# Editing a minibinder against an HTH hxlR-type domain-containing protein

The target is an HTH hxlR-type domain-containing protein, with this sequence: MSRPRAKLTGNFPGCPVESALSFLDGKWKGVILYHLINEGTLRFNELRRHIPSVTQRMLTKQLRELEEAGLISRTVFPVVPPRVDYALTPLGETMRPVISALKSWGDAHVVCKNGEKYTRAPTVAEKAA

The starting minibinder: QSPAMVQAIKRQFREDLKSFEYSSEIKAYYKKYEDWYDGDLLDIADEVIAEQERKDRRLGRPVN

This is the structural model for those sequences.
């Protein structure tokens, strides 16, 4: 189990992989980005419908953190009642190959059994290596 | 979309919802526009609805 990561201070940024992963922390950030990549601009309740297990409180928190990181934008339209849209920023669009790679790896190598996720068993070729 | 503008929008939204006389009216308005709101606006609507439901019950009004 990984430890919570404290934000680094000063001029010590850490490993670039560790740094990138810190912006996908929490349970839902990668999944939120995935749906924005695939669907384009979405509203809060549209995201909830794509992610039925997320709570309103957790989705609010995860979206705020992605916005603070500059990966998504939140647009509040001055209409009555207010309307709020979420979309990828130009920086958030650069996450597309990262999210695509995660999806491809998950599709190929993760199995779901009894509500739990496991990596697949080794193939015959992999056992022989 | 300055932070001040967003806060003003949230304040106005709260006041608009409070202008309804019955909780059933707020719920109908909320249901009509539920896909427009972010989590903060949904929280405001939940708060105002609950507050008005308590008032409606005290006044012997239906809260369905």
């Amino acid at each position: 189990m990984s430890r919570p990561r404290a934000k680094l201070t000063g001029n010590f940024p850490g490993c670039p992989v560790e740094s990138a992963l810190s912006f996908l922390d929490g349970k839902w950030k990668g999944v939120i980005l995935y749906h924005l990549i695939n669907e384009g601009t979405l509203r809060f309740n549209e995201l909830r419908r794509h992610i039925p297990s997320v709570t309103q409180r957790m989705l609010t928190k995860q979206l705020r953190e992605l916005e603070e990181a500059g990966l998504i934008s939140r647009t509040v339209f001055p209409v009555v009642p207010p309307r709020v849209d979420y979309a990828l920023t130009p920086l958030g669009e650069t996450m597309r190959p990262v999210i695509s790679a995660l999806k491809s790896w998950g599709d190929a190598h993760v199995v779901c059994k009894n509500g739990e996720k496991y990596t697949r068993a080794p193939t015959v070729a992999e056992k022989a290596a | 979309q300055s932070p001040a503008m967003v806060q003003a929008i949230k304040r106005q939204f709260r006041e608009d919802l409070k202008s309804f006389e019955y909780s059933s009216e707020i719920k109908a308005y909320y249901k009509k526009y539920e896909d427009w709101y972010d989590g903060d606006l949904l929280d405001i609507a939940d708060e105002v609805i609950a507050e008005q439901e308590r008032k409606d019950r005290r006044l012997g009004r239906p809260v369905n």

Every structure and outcome here is computed by a predictive model, and none is measured in an assay.

## Step 1: p.Tyr37Asn/p.Asp38Phe

The predicted effect of p.Tyr37Asn/p.Asp38Phe is strongly negative. Both residues sit in a binder loop, where Tyr37 rests against target Pro81, while Asp38 forms a salt bridge with target Arg74 and lies against Val84 and Tyr86. The variant cannot be placed reliably on the target. Losing the tyrosine ring, the negative charge or both may be responsible. The starting design remains the baseline, the design on which the next edit is made.

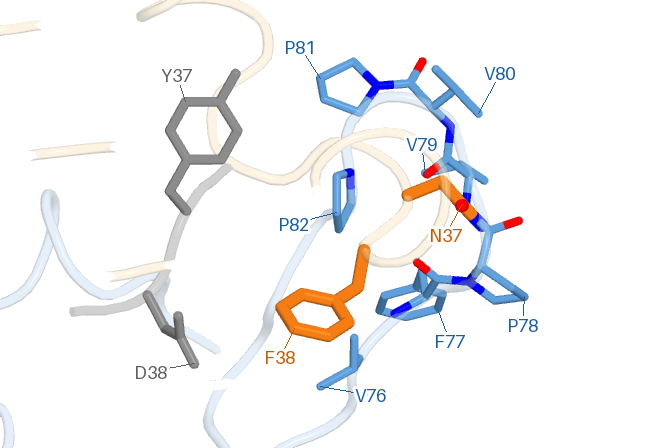
The p.Tyr37Asn/p.Asp38Phe variant laid onto the earlier pose, with old side chains gray, new ones orange and target residues Val76 through Pro82 blue. Only one of the repeated predictions is pictured each time, with dashes for its possible hydrogen bonds; the description keeps to bonds found in a majority of the models.

## Step 2: p.Asp43Asn

With p.Asp43Asn, the prediction is essentially unchanged. Asp43, in the binder's third helix, hydrogen bonds to target Gln56, and asparagine does the same. Glutamine is an uncharged partner, so a neutral amide probably serves as well as a carboxylate. The edit is not kept.

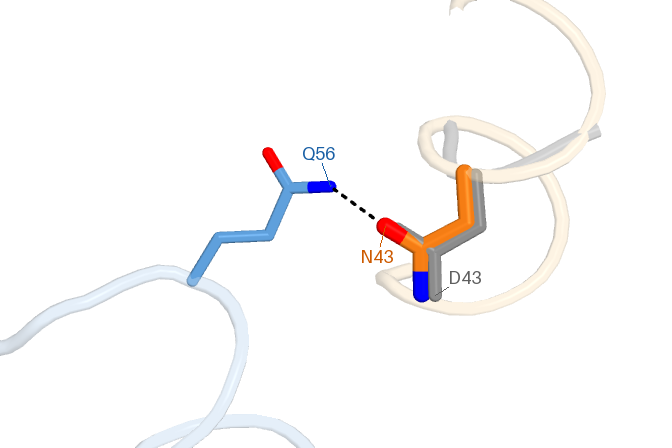
The p.Asp43Asn edit beside target Gln56.

## Step 3: p.Val6Gln

The edit p.Val6Gln has a neutral predicted effect. Val6, in the binder's first helix, only grazes target Arg74 and Val76, and glutamine grazes Arg74 alone. Binder Ile9 also loses its contact with Val76, apparently at little cost. The baseline stands.

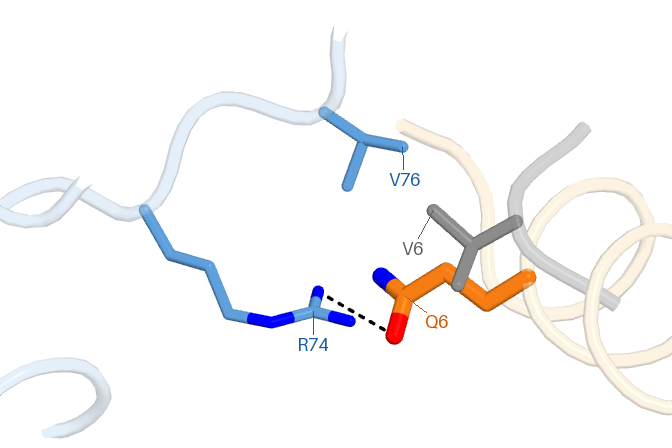
The p.Val6Gln edit with target Arg74 and Val76.

## Step 4: p.Tyr33Leu/p.Leu42Lys

A large predicted loss follows p.Tyr33Leu/p.Leu42Lys. In the baseline, Tyr33 in the binder's second helix leans on target Pro81, and Leu42 in the third nestles against target Phe44 and Gln56. The variant yields no trustworthy arrangement of the two proteins. Putting a charge beside the phenylalanine ring could be costly, as could removing a ring from the proline, but this step cannot separate the two. Both edits are dropped.

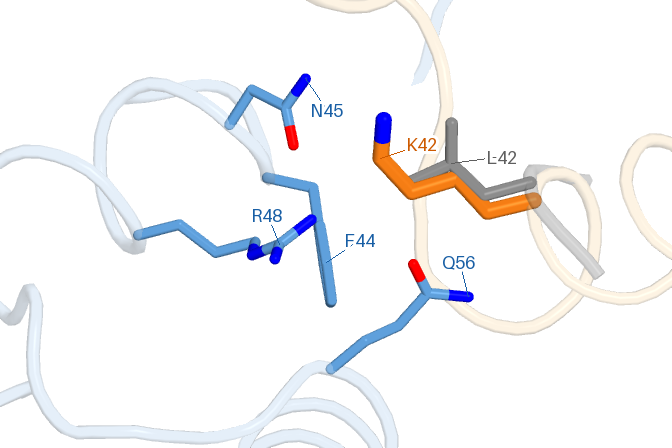
The p.Leu42Lys edit with target Phe44, Asn45, Arg48 and Gln56.

## Step 5: p.Glu15Lys/p.Lys55Arg

The pair p.Glu15Lys/p.Lys55Arg leaves the prediction about where it was. These positions, in the binder's first and third helices, have no consistent contact with the target before or after. That may be why even a charge reversal passes unnoticed. Neither edit is carried forward.

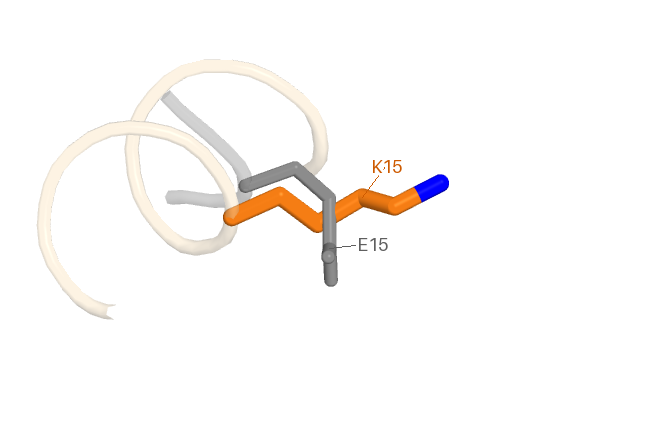
The p.Glu15Lys edit, with no target residue near enough to draw.

## Step 6: p.Leu41Met

For p.Leu41Met, the predicted effect is negative. Leu41, in the binder's third helix, sits against target Pro82. Methionine keeps that contact and also reaches target Val84, while binder Asp38 loses its packing against target Tyr86. The longer, more flexible chain may fit this spot less well despite touching more of it. The baseline keeps leucine.

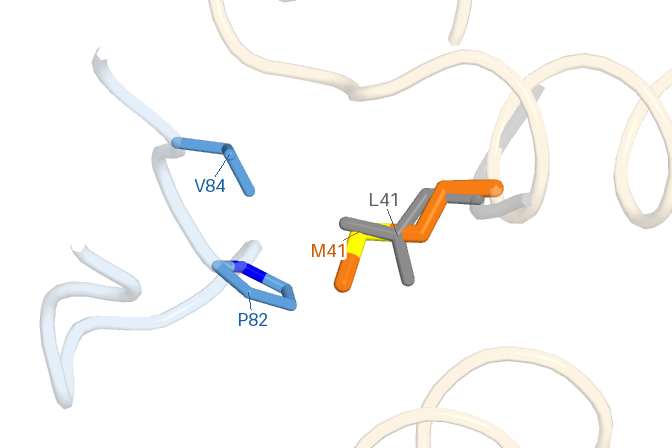
The p.Leu41Met edit with target Pro82 and Val84.

## Step 7: p.Asp35Ser

The edit p.Asp35Ser brings a predicted loss. Asp35, in the binder's second helix, forms a salt bridge with target Arg49. Serine, shorter and uncharged, merely brushes target Arg43 and Asn45. The missing charge pair is the likely cause, and aspartate stays.

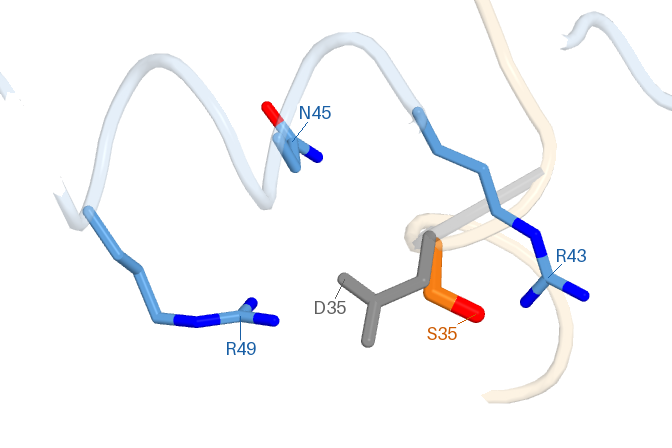
The p.Asp35Ser edit with target Arg43, Asn45 and Arg49.

## Step 8: p.Tyr30Lys

The edit p.Tyr30Lys brings a predicted gain. Neither tyrosine nor lysine makes a lasting target contact from this position in the binder's second helix. Elsewhere, binder Val6 now settles against target Val76, and binder Ile9 reaches target Pro78. The effect may be indirect, since no contact at position 30 explains it. Lys30 joins the baseline.

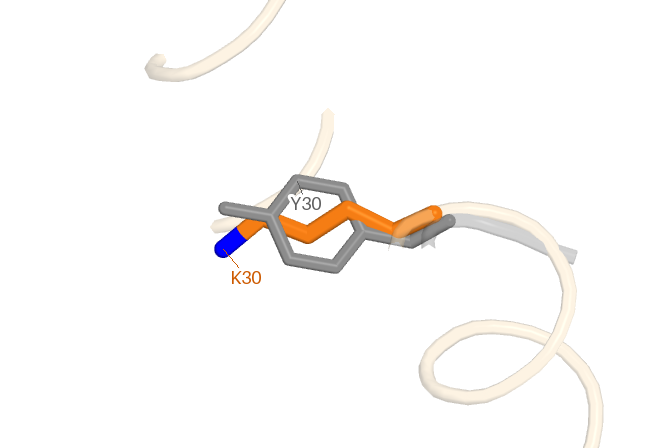
The p.Tyr30Lys edit, with no target residue close enough to show.

## Step 9: p.Lys27Arg/p.Asp43Asn

No appreciable predicted change comes from p.Lys27Arg/p.Asp43Asn. Position 27, in the binder's second helix, has no regular target partner with either side chain, and Asn43 again preserves the hydrogen bond to target Gln56. Binder Val6 loses its packing against target Val76, as does binder Asp38 against target Tyr86, which suggests that neither contact is decisive. The edits are set aside.

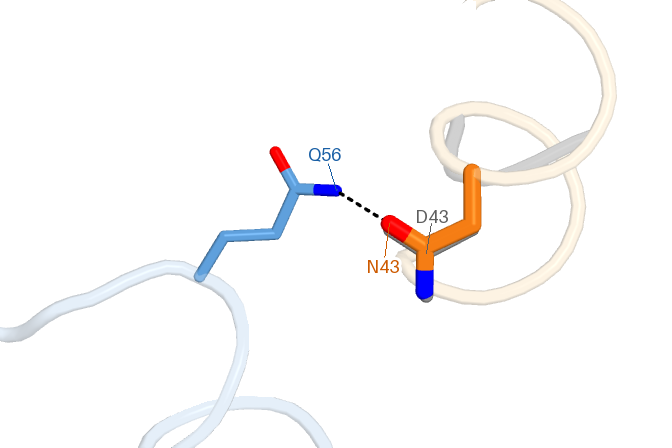
The p.Asp43Asn edit next to target Gln56.

## Step 10: p.Lys55Arg

On its own, p.Lys55Arg is neutral in the prediction. It exchanges one positive side chain for another in the binder's third helix, and neither engages the target consistently. This agrees with step 5, and the baseline is unchanged.

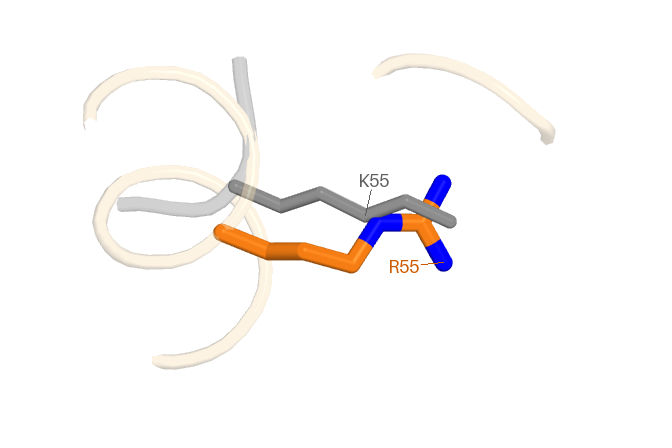
The p.Lys55Arg edit, with no target residue within drawing range.

## Step 11: p.Phe13Met/p.Leu42Thr

The predicted effect of p.Phe13Met/p.Leu42Thr is sharply negative. Phe13, in the binder's first helix, lies against target Pro81 and Pro82, while binder Leu42 meets target Phe44 and Gln56. After the edits, the binder's placement is too uncertain to read contacts from. Methionine lacks a flat ring, and threonine is shorter and more polar than leucine, so either could spoil the packing. Neither is kept.

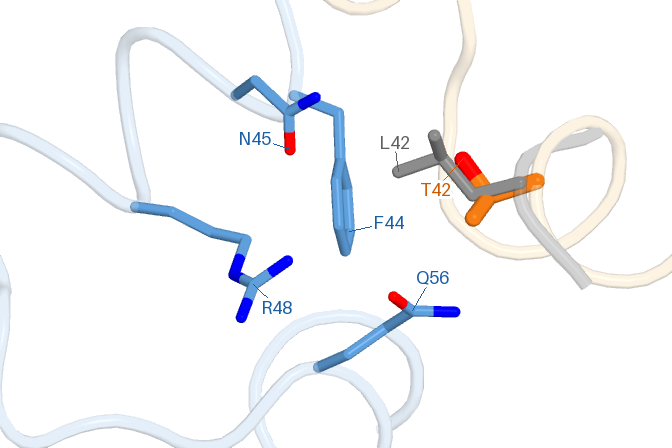
The p.Leu42Thr edit with target Phe44, Asn45, Arg48 and Gln56.

## Step 12: p.Tyr33Ile/p.Trp36Asp

Combining p.Tyr33Ile/p.Trp36Asp gives a large predicted loss. In the binder's second helix, Tyr33 touches target Pro81, and Trp36 spreads across target Val79, Pro81, Pro82 and Arg83, with a backbone-to-backbone hydrogen bond to Val84. Afterwards, Ile33 has no stable target contact, and Asp36 hydrogen bonds to target Asn45 instead.

The binder also shifts. Its Gln12 meets target Val79 and Pro82, and its Asp35 pairs with target Arg48, but its Gln1 and Val6 lose contacts with target Val76, and its Ile9 leaves target Pro82. The new contacts seem a poor substitute for the aromatic surface, though each edit's share is unknown. The baseline holds.

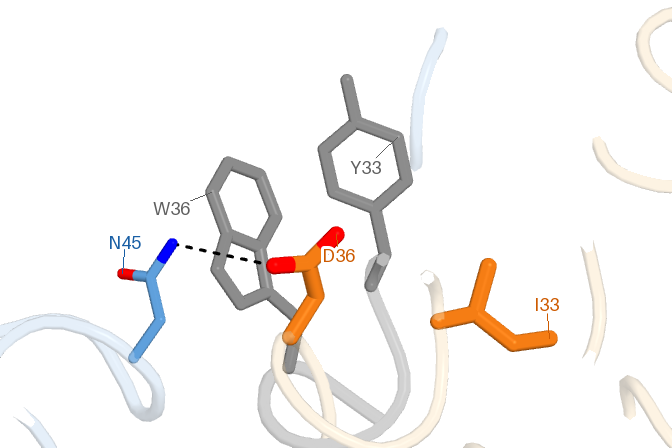
The p.Tyr33Ile/p.Trp36Asp edits with target Asn45, the old binder laid onto the new pose.

## Step 13: p.Leu42Asn

For p.Leu42Asn, the predicted effect is strongly negative. Binder Leu42 contacts both Phe44 and Gln56 of the target, whereas asparagine retains only Gln56. An amide is probably a poor partner for the nonpolar ring. Because this edit stands alone, it shows that position 42 matters in itself, although it does not clear the companion edits in steps 4 and 11. Leucine stays.

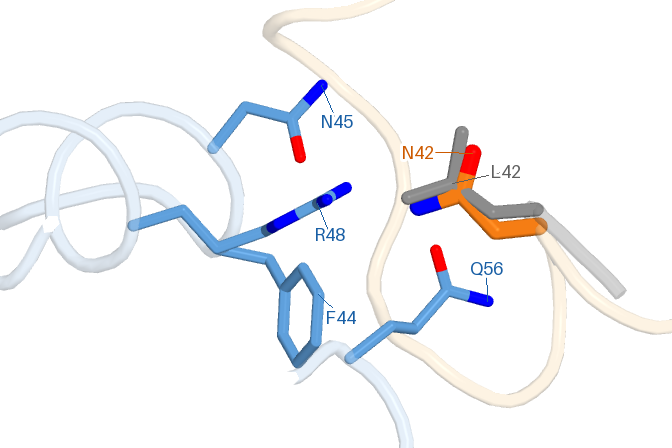
The p.Leu42Asn edit with target Phe44, Asn45, Arg48 and Gln56.

## Step 14: p.Ile9Phe

A predicted loss accompanies p.Ile9Phe. From the binder's first helix, Ile9 touches target Val76, Pro78 and Pro82, and phenylalanine misses Pro82. Binder Val6 and Asp38 lose the same packing as in the neutral step 9, and binder Lys10 is no longer near the like charge of target Arg74. These changes offer no clear explanation, though the rigid ring may be too bulky here. The edit is discarded.

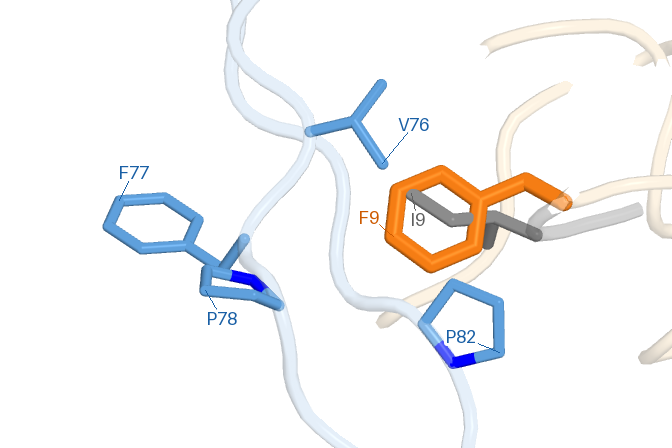
The p.Ile9Phe edit with target Val76, Phe77, Pro78 and Pro82.

## Step 15: p.Ile9Trp/p.Leu42Ser

The pair p.Ile9Trp/p.Leu42Ser produces a steep predicted loss. A very large ring replaces the isoleucine beside target Val76, Pro78 and Pro82, and a small polar group replaces the leucine beside target Phe44 and Gln56. No dependable complex emerges. Steps 13 and 14 suggest that both edits could contribute, and neither enters the baseline.

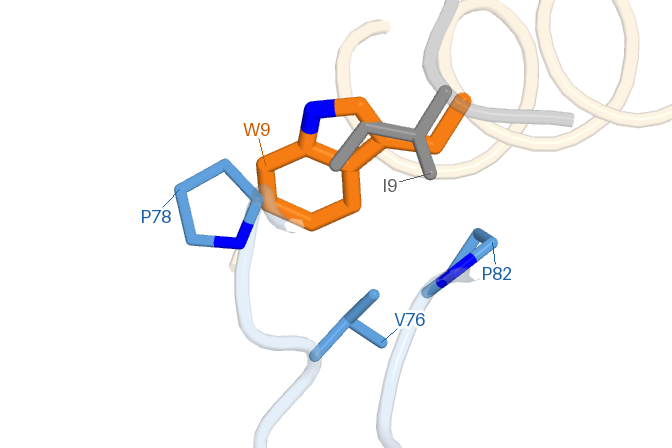
The p.Ile9Trp edit with target Val76, Pro78 and Pro82.

## Step 16: p.Phe13Ile/p.Gly39Glu

With p.Phe13Ile/p.Gly39Glu, the predicted effect is heavily negative. Isoleucine removes the binder's Phe13 ring from target Pro81 and Pro82. Gly39, in the binder's third helix, just skims target Phe44, Gln56 and Thr60, so there may be little room for a long, charged side chain. The model finds no convincing placement for the variant, leaving both explanations open. The baseline is retained.

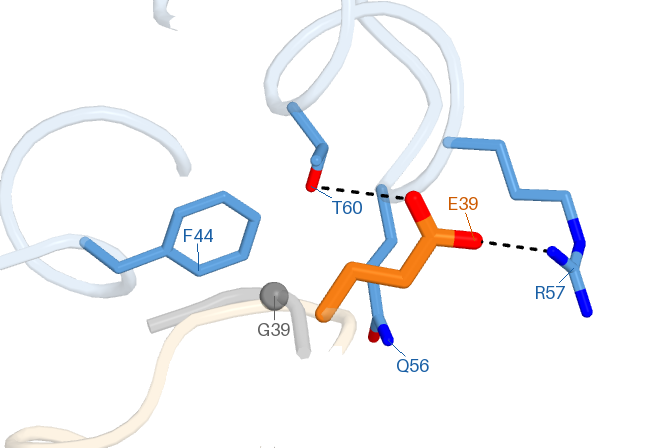
The p.Gly39Glu edit with target Phe44, Gln56, Arg57 and Thr60.

## Step 17: p.Lys10Tyr/p.Tyr37Trp

With p.Lys10Tyr/p.Tyr37Trp, the predicted effect is positive. Lys10, in the binder's first helix, holds a positive charge near target Arg74. Tyrosine instead hydrogen bonds to that arginine and rests against target Val76. In the binder's loop, Trp37 keeps the old tyrosine's contact with target Pro81 and adds a hydrogen bond to the backbone of Pro82.

Binder Asp35 also gains a hydrogen bond to target Asn45, while binder Trp36 loses touch with target Val79. Relief of charge repulsion and the new bonds plausibly help, but neither edit can be credited alone. Both join the baseline.

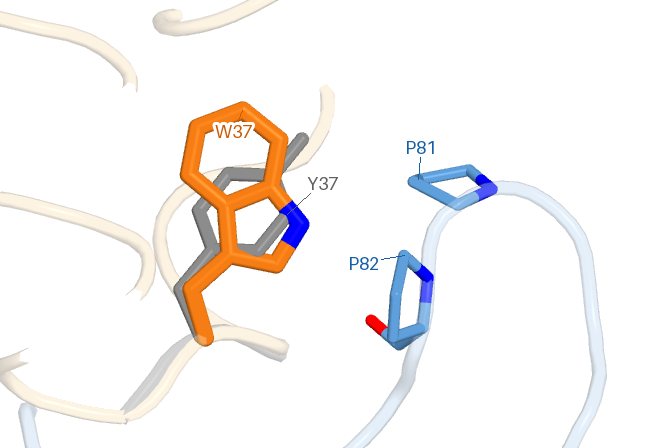
The p.Tyr37Trp edit with target Pro81 and Pro82.

## Step 18: p.Asp38Leu

The edit p.Asp38Leu causes a large predicted loss. From the binder's loop, Asp38 pairs with target Arg74 and lies against target Val84 and Tyr86. With leucine, the complex cannot be modelled with confidence. Nonpolar surface apparently cannot replace the charge beside the arginine, a reading that also fits phenylalanine in step 1. Aspartate is retained.

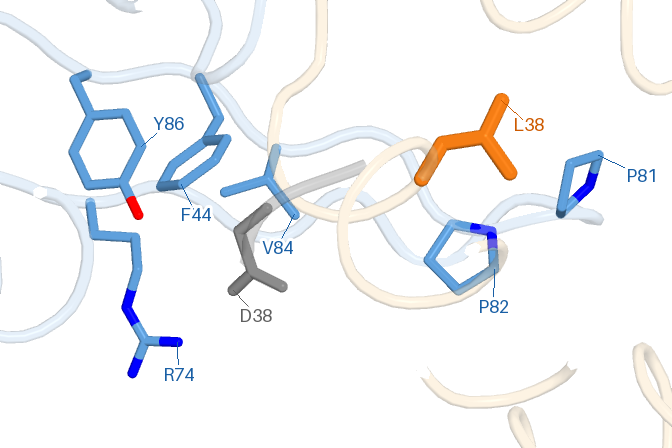
The p.Asp38Leu variant laid onto the earlier pose, with target residues including Arg74, Val84 and Tyr86.

## Step 19: p.Ile9Glu

The prediction stays about level with p.Ile9Glu. Binder Ile9 fits against target Val76, Pro78 and Pro82, whereas glutamate makes only glancing contact with Pro78, Val79 and Pro82. Binder Trp36 regains target Val79. The isoleucine's packing thus seems dispensable, which points to bulk as the likelier problem in step 14. The edit is not adopted.

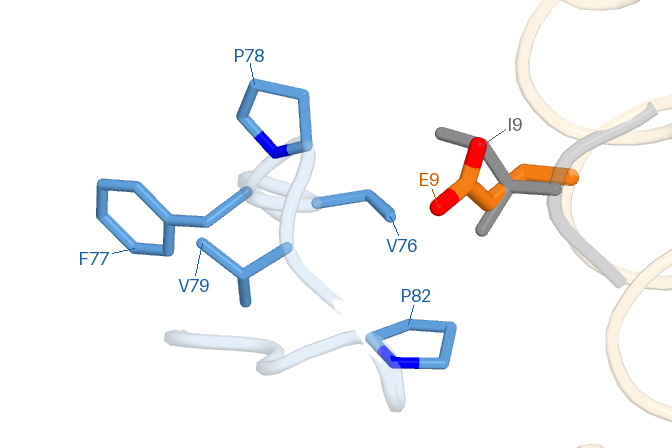
The p.Ile9Glu edit with target Val76, Phe77, Pro78, Val79 and Pro82.

## The final design: p.Lys10Tyr/p.Tyr30Lys/p.Tyr37Trp

The best design overall carries the edits from steps 8 and 17. It shows a large predicted gain over the start, and its interface is modelled with confidence.

Its sequence: QSPAMVQAIYRQFREDLKSFEYSSEIKAYKKKYEDWWDGDLLDIADEVIAEQERKDRRLGRPVN

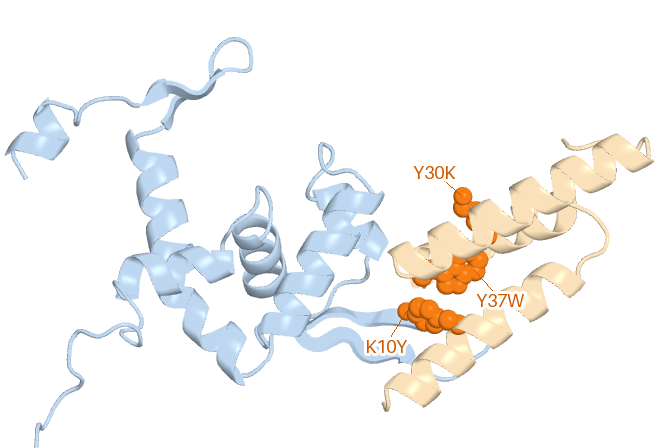
The whole final complex, with the target pale blue, the binder pale orange and the side chains from p.Lys10Tyr/p.Tyr30Lys/p.Tyr37Trp as orange spheres.

## What this target wants from a binder

The predictions favor aromatic side chains around the target's Pro81 and Pro82 loop, in keeping with the way flat rings stack on proline. Binder Phe13, Tyr29, Tyr33, Trp36 and Trp37 supply them. Every variant that removes any of these rings shows a large predicted loss, though always with two edits at once, and Tyr29 is untested.

Single edits give firmer guidance. The predictions favor leucine at binder position 42, against target Phe44, and leucine over methionine at 41, against target Pro82. They also favor aspartates at binder positions 38 and 35, facing target Arg74 and Arg49. Binder Tyr10 and Trp37, both hydrogen bonding to the target, are favored as a pair, and binder Lys30 helps for unclear reasons.

The changes to avoid in the binder are polar residues at 42, nonpolar ones at 38, loss of the charge at 35, large rings at 9 and possibly a long side chain at 39. There is more predicted freedom at positions 6, 15, 27 and 55, while position 9 tolerates glutamate and position 43 accepts either aspartate or asparagine as a partner for target Gln56.